# Exploring a nanobody interface on citrate lyase acyl carrier protein

The target was a bacterial citrate lyase acyl carrier protein, the small subunit that holds reaction intermediates during citrate cleavage. The site combined a face of its β-sheet, around Y22 and I64, with two loops: residues E2 to P6, and an acidic stretch bearing E25 and E27.

Target sequence: MEILKPAKAGTLESSDIYITIYPNESEGINIKLESIVMKQFGSQIKRVITKTLEEMGVENADVIAVDKGALDCTIQARVEAAAIRSSK

Starting nanobody: EVQLVESGGGLVQTGGSLRLSCTASGSISSFSYMGWYRQVPGTQYELVAGITRRGRTNYEDSVKGRFTISRDNAKNTLYLQMNSLKPEDTGMYYCAGFSPLSPDPSWGQGTQVTVSS

Computed backbone of the complex, before any changes:
């Protein structure tokens, strides 16, 4: 799957994560994360985002994520939605 | 914050050409991706053309071969050359810039393109 255009998924509401994804210059997966639980779970959140994209066959993407306490399953769902929207 | 201002829209006949410009109040080098979006009244926004910082382009299928996006970092300006215009190209055209500093893009206020048959 190739990221062809910018797309977003999720909200800034409690227990959600807001994902913006857009194409880059074949520079791998790059994540800028802001999270209310950054200290405790920042690395885990980045890992869920990266793994979700890799499992979808995405090799290159810039991701901005604003996490308001999302569960891992919510993070996965938002990343998948944004990636699908950006590939069309 | 970088402000974007579109210009170059207008009324043109089918088969005609227009060149849209999007001038930034600051450096467009800060945008990793820029694009032209359009909205036909009563529809959702759609990406028409996009360009990365280093010049990789992407086009909506209906405009491929007719439209050309380019950026001039020295002039802080994004361009859209629109050739062989069709009535279905009619809409409000917006310039947008995407940066890793914000989850939401910067948008211009739009420029109207009207293609008469």
């Amino acid at each position: 799957m190739e990221i062809l255009k910018p797309a977003k998924a999720g909200t800034l509401e409690s227990s959600d994560i807001y994902i913006t994804i857009y194409p880059n210059e074949s520079e791998g997966i790059n994540i800028k994360l802001e999270s209310i639980v950054m200290k405790q779970f920042g690395s885990q959140i980045k890992r869920v985002i990266t793994k979700t994209l890799e499992e979808m066959g995405v090799e290159n993407a810039d991701v901005i994520a604003v996490d308001k306490g999302a569960l891992d399953c919510t993070i996965q769902a938002r990343v998948e939605a944004a990636a699908i929207r950006s590939s069309k | 914050e970088v402000q974007l201002v579109e210009s170059g829209g207008g009324l043109v006949q089918t088969g005609g050409s227009l060149r849209l410009s999007c001038t930034a109040s600051g450096s467009i080098s800060s945008f990793s991706y820029m694009g032209w979006y359009r909205q036909v009244p009563g529809t959702q926004y759609e990406l028409v053309a996009g360009i990365t910082r280093r010049g990789r382009t992407n086009y909506e299928d209906s405009v491929k071969g007719r439209f050309t996006i380019s950026r001039d970092n020295a002039k802080n300006t994004l361009y859209l050359q629109m050739n062989s215009l069709k009535p279905e190209d009619t809409g409000m055209y917006y310039c947008a810039g995407f940066s890793p500093l914000s989850p939401d893009p910067s948008w211009g206020q739009g420029t109207q393109v009207t293609v008469s048959s």

All structures and binding outcomes here were computed, not measured. Numbering runs sequentially along each chain rather than following an antibody scheme. Every substitution was in the nanobody, and each mutant was built on the baseline, the best design up to that point.

## 1. R56→W and S99→A

R56, in CDR2, formed a salt bridge with target E2 and a hydrogen bond to the target's N24 backbone. S99, in CDR3, grazed target Y22 and I64.

Of the two designs, the baseline was predicted to bind far better. The mutant had no reliable placement on the target. Tryptophan cannot supply arginine's charge, a plausible cause, though alanine may have contributed.

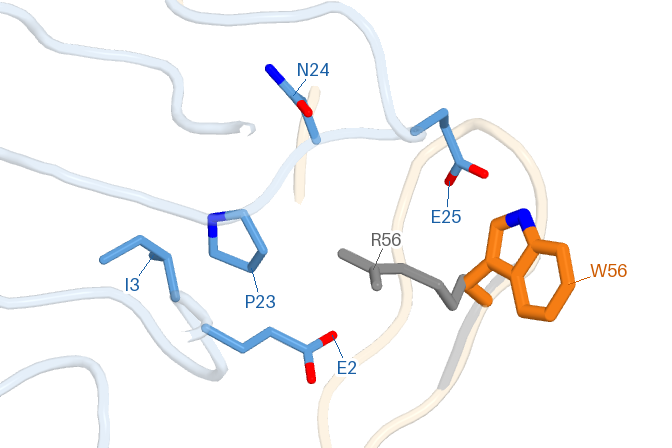
R56→W overlaid on the baseline pose near target E2 and N24, with the old side chain gray, the new one orange and target residues blue. In every panel, a dashed line is a polar contact in that particular model; the discussion ignores those that don't recur across predictions.

## 2. R54→F, R56→S and S102→R

R54, in CDR2, lay against target E25 and paired with E27, while R56 paired with target E2. S102, in CDR3, brushed target I64.

These substitutions yielded a much looser predicted binder, with no dependable pose. Removing two positive charges from beside the glutamates probably outweighed adding one elsewhere.

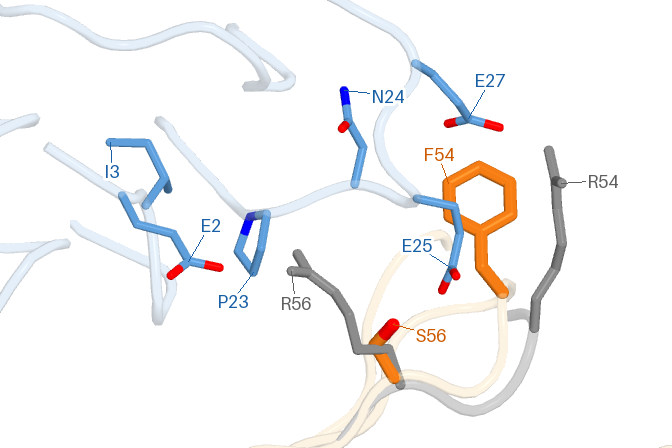
R54→F and R56→S overlaid on the baseline pose near target E2, E25 and E27.

## 3. T52→I and N58→S

In CDR2, T52 hydrogen-bonded to target E25, and N58 to the backbone of target L4.

Predicted binding deteriorated sharply, and the complex became uncertain. Isoleucine lacks threonine's hydroxyl and serine has less reach than asparagine, so either bond could have been lost.

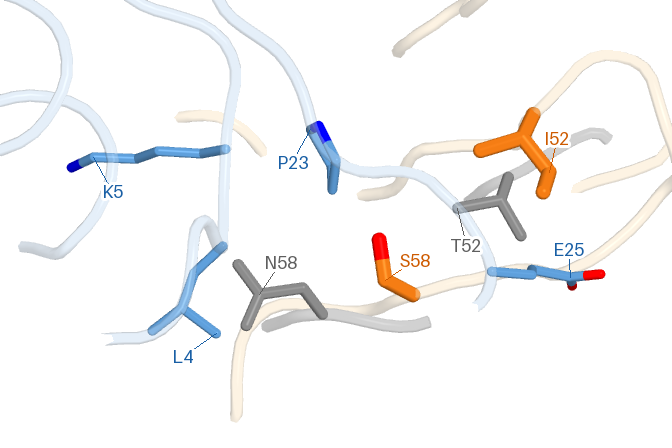
T52→I and N58→S with target L4, K5 and E25.

## 4. N58→H and P105→V

N58 rested against target L4 as well as bonding to it. P105, in CDR3, had no consistent contact.

Modelled binding was enhanced, and this mutant became the baseline. H58 leaned on target K5, V105 grazed target Y22, and the nanobody shifted. In CDR1, S32 gained a hydrogen bond to target D62, while P103 in CDR3 lost its bond to target T20. The new seating may explain the gain, but neither substitution could be credited alone.

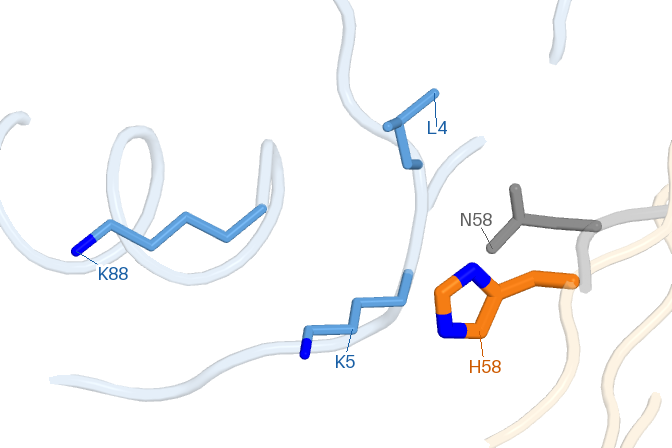
N58→H with target L4, K5 and K88.

## 5. Y33→F, R56→S and H58→T

Y33, in CDR1, sat against target P6, Y22 and P23. R56 now engaged target E2, E25 and the I3 backbone, and H58 touched target K5.

The baseline was by far the better predicted binder, and the mutant found no convincing pose. Phenylalanine kept the ring at 33, making the lost arginine a likelier suspect.

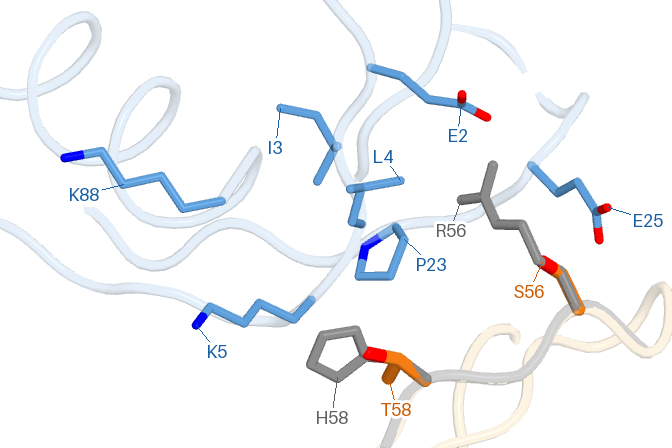
R56→S and H58→T overlaid on the baseline pose near target E2, I3 and K5.

## 6. R56→K and F98→L

R56 held target E2 and I3. F98, in CDR3, covered target Y22, D62 and I64.

The pair gave a far weaker binder in the prediction, without a trustworthy pose. Lysine keeps the charge but lacks arginine's broad hydrogen-bonding head, and leucine lacks the flat ring. Either difference could have mattered.

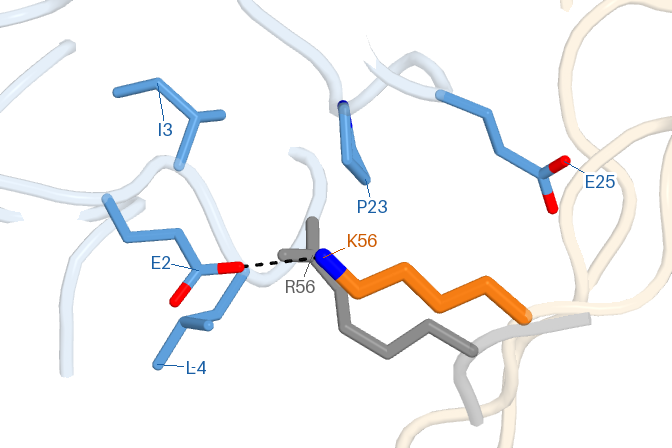
R56→K with target E2, I3 and E25.

## 7. Y33→S and P100→W

Y33 contacted the target's P6, Y22 and P23, while P100, in CDR3, only skimmed target K32 and D62.

Expected binding fell steeply, with no clear placement. Serine may have left a gap over the target's prolines, or tryptophan may have crowded CDR3.

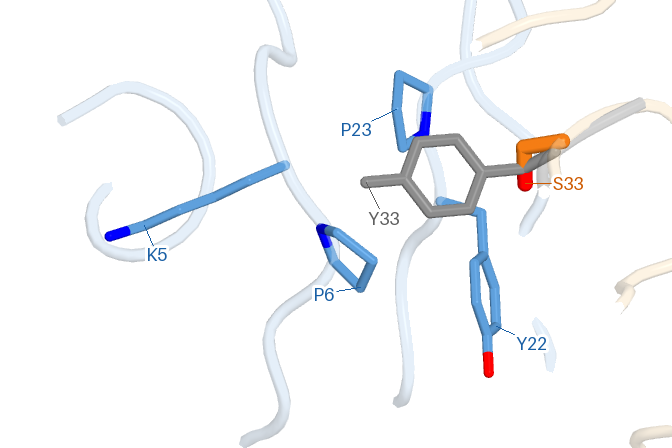
Y33→S overlaid on the baseline pose near target P6, Y22 and P23.

## 8. S32→N and Y33→M

S32 hydrogen-bonded to target D62, beside Y33 on the proline patch.

Predicted binding was greatly diminished, and no reliable complex emerged. Flexible methionine may be a poor replacement for a ring stacked on proline, though the larger asparagine could also have been responsible.

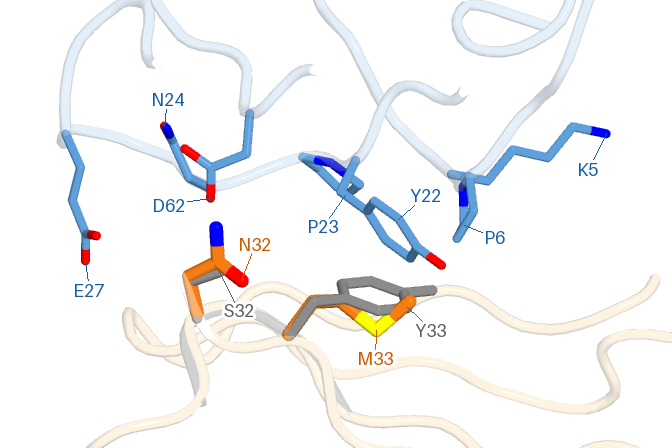
S32→N and Y33→M overlaid on the baseline pose near target P6, P23 and D62.

## 9. Y33→E and R53→N

Y33 covered the same patch, and R53, in CDR2, formed a salt bridge with target E27.

The prediction strongly favored the baseline, leaving the mutant's position unresolved. Both changes made the nanobody more negative, which probably suited the acidic site poorly.

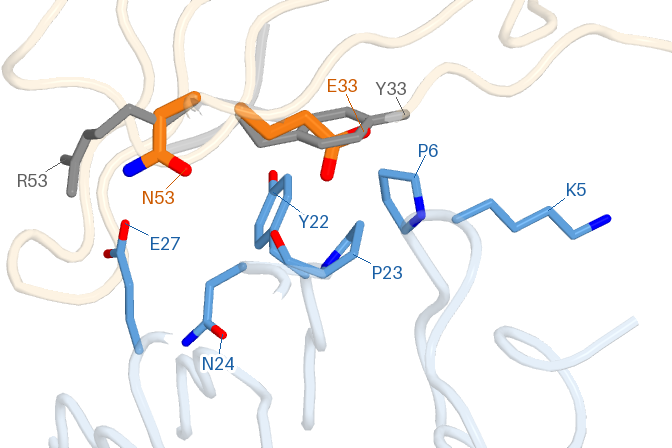
Y33→E and R53→N overlaid on the baseline pose near target P6, P23 and E27.

## 10. R56→V

R56 paired with target E2, lay along E25 and bonded to the I3 backbone.

This substitution alone produced a much looser predicted binder with no credible pose. Valine is short, uncharged and has no side-chain hydrogen-bond donor. The result suggested that losing R56 could have been enough to explain mutants 1, 2, 5 and 6.

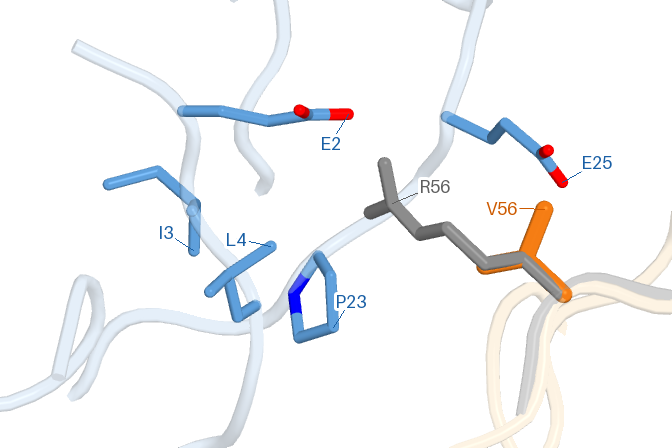
R56→V with target E2, I3 and E25.

## 11. P100→R, S102→L and P103→M

In CDR3, P100 and P103 lightly touched target K32, with P100 also near D62. S102 made a backbone hydrogen bond with target K32.

Computed binding improved, and all three substitutions were carried forward. R100 formed a salt bridge with target D62 and contacted E27. M103 settled against target K32 and D62, while L102 only brushed K32. Longer side chains and a complementary charge plausibly made up for the lost hydrogen bonds of S102 and S32.

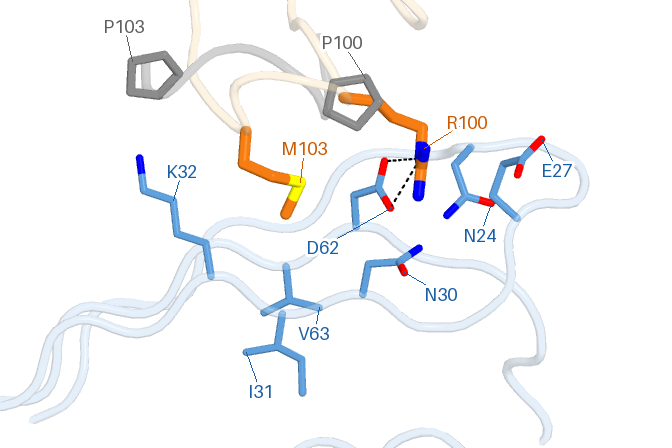
P100→R and P103→M near target E27, K32 and D62, with the old binder overlaid on the new pose.

## 12. S30→I and S99→N

Neither S30, in CDR1, nor S99 consistently touched the target.

Predicted binding was enhanced, making this the baseline. Both new residues also stayed clear of the target, although M103 picked up target V63. The contacts did not explain the gain.

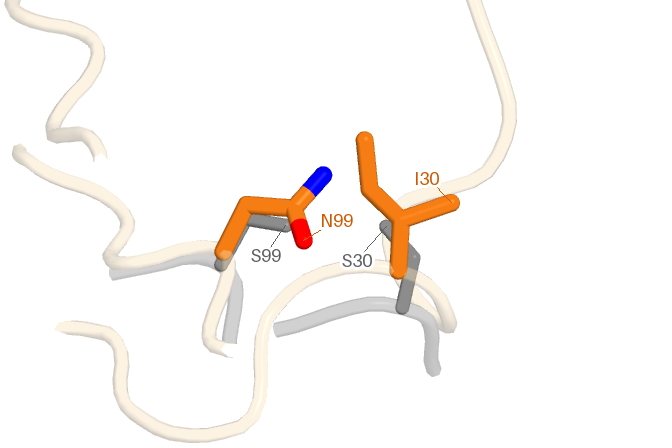
S30→I and S99→N, with no target residue close enough to draw.

## 13. R54→S and L102→I

R54 now formed a salt bridge with target E25, and L102 grazed target K32.

Neither design was the clearly better predicted binder, so the baseline stayed. S54 hydrogen-bonded to target E25, and I102 kept the light contact. A polar partner at 54 seemed sufficient, even without a charge.

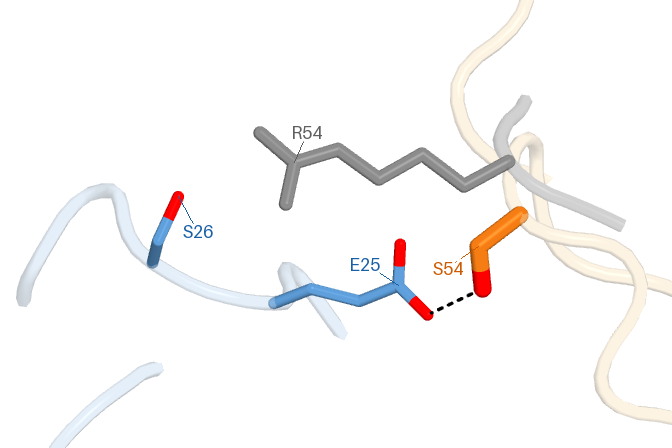
R54→S with target E25 and S26.

## 14. F98→N

F98 spanned target Y22, D62 and I64.

Replacing it yielded a far looser modelled binder. N98 reached only Y22, and new salt bridges from R53 and R100 to target E27 did not compensate. The broad nonpolar ring was probably needed to cover the sheet, which would also fit leucine's result in mutant 6.

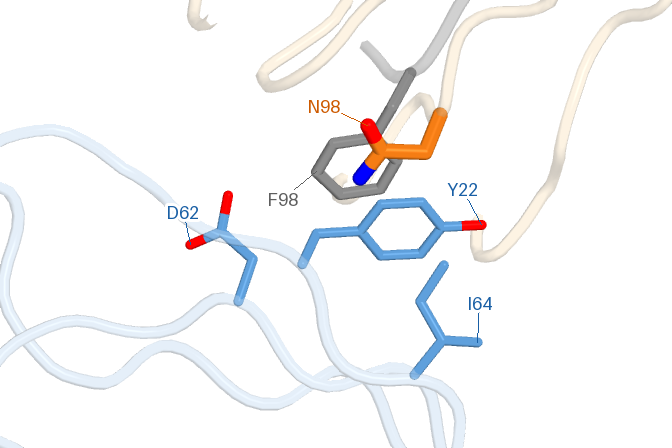
F98→N with target Y22, D62 and I64.

## 15. V105→P

V105 rested on target Y22, and this substitution restored the original proline.

Binding was predicted to improve, and the mutant became the baseline. P105 made less contact with Y22, and M103 let go of target D62 and V63. However, S32 regained target D62, T52 met target P23, and R53 paired with target E27. Proline may have shaped CDR3 so that the other loops seated better.

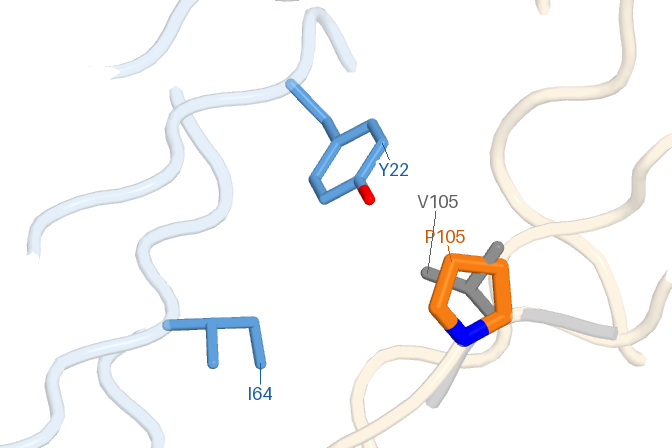
V105→P with target Y22 and I64.

## 16. I28→L and H58→N

I28, in CDR1, had no steady contact, while H58 lay against target K5.

Predicted binding was essentially unaffected, and the baseline was kept. L28 remained off the interface, N58 still touched target K5, and framework L47 gained target P6. Either residue at 58 apparently served in this setting.

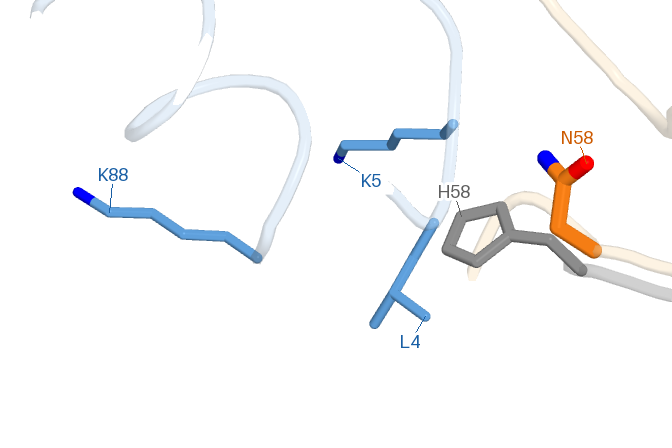
H58→N with target L4, K5 and K88.

## 17. I28→L and P105→V

I28 sat away from the target, and P105 just reached target Y22.

Of the two, the baseline was the better predicted binder. V105 pressed more closely on Y22, but the S32, T52 and R53 contacts gained in mutant 15 disappeared. Since I28→L had appeared harmless, valine was the likely cause. Its presence in mutant 4 suggested that its effect depended on the surrounding residues, or that the gain there came from position 58.

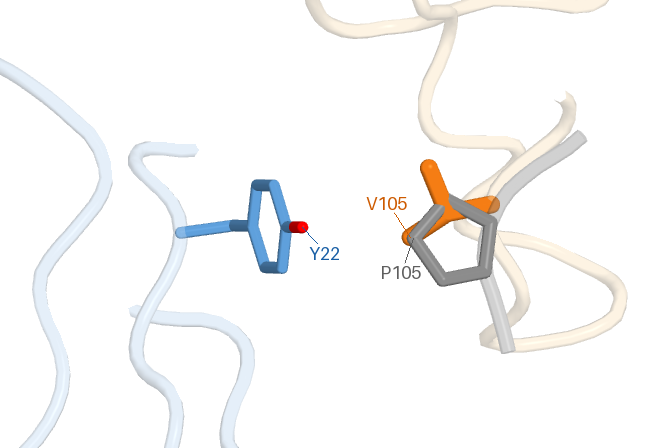
P105→V with target Y22.

## What this target wants

Mutant 15 was the best design, predicted to bind far better than the start and with a confidently modelled interface. It carried S30→I, N58→H, S99→N, P100→R, S102→L and P103→M.

Final nanobody: EVQLVESGGGLVQTGGSLRLSCTASGSISIFSYMGWYRQVPGTQYELVAGITRRGRTHYEDSVKGRFTISRDNAKNTLYLQMNSLKPEDTGMYYCAGFNRLLMDPSWGQGTQVTVSS

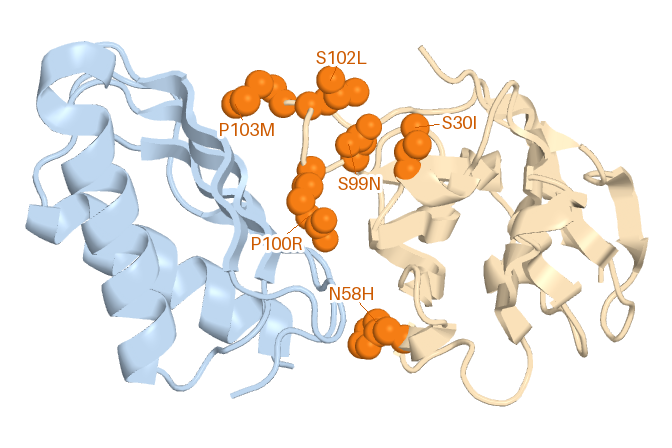
The final complex, with the target pale blue, the nanobody pale orange and side chains that differ from the start as orange spheres.

The predictions most clearly favored two nanobody anchors: arginine at 56, reaching target E2, I3 and E25, and phenylalanine at 98, covering target Y22, D62 and I64. They also favored proline at 105 in the final CDR3, despite its slight contact.

Other preferences rested on combined substitutions. These pointed to tyrosine at 33 over the target's prolines, hydroxyls at 32 and 52 for target D62 and E25, arginines at 53 and 100 facing the acidic residues, and a long nonpolar side chain at 103 against target K32, E34 and I64. Positions 54 and 58 tolerated some polar alternatives.

The predictions argued against shrinking either anchor, making the binding face more negative, or accepting one closer contact at the expense of several elsewhere.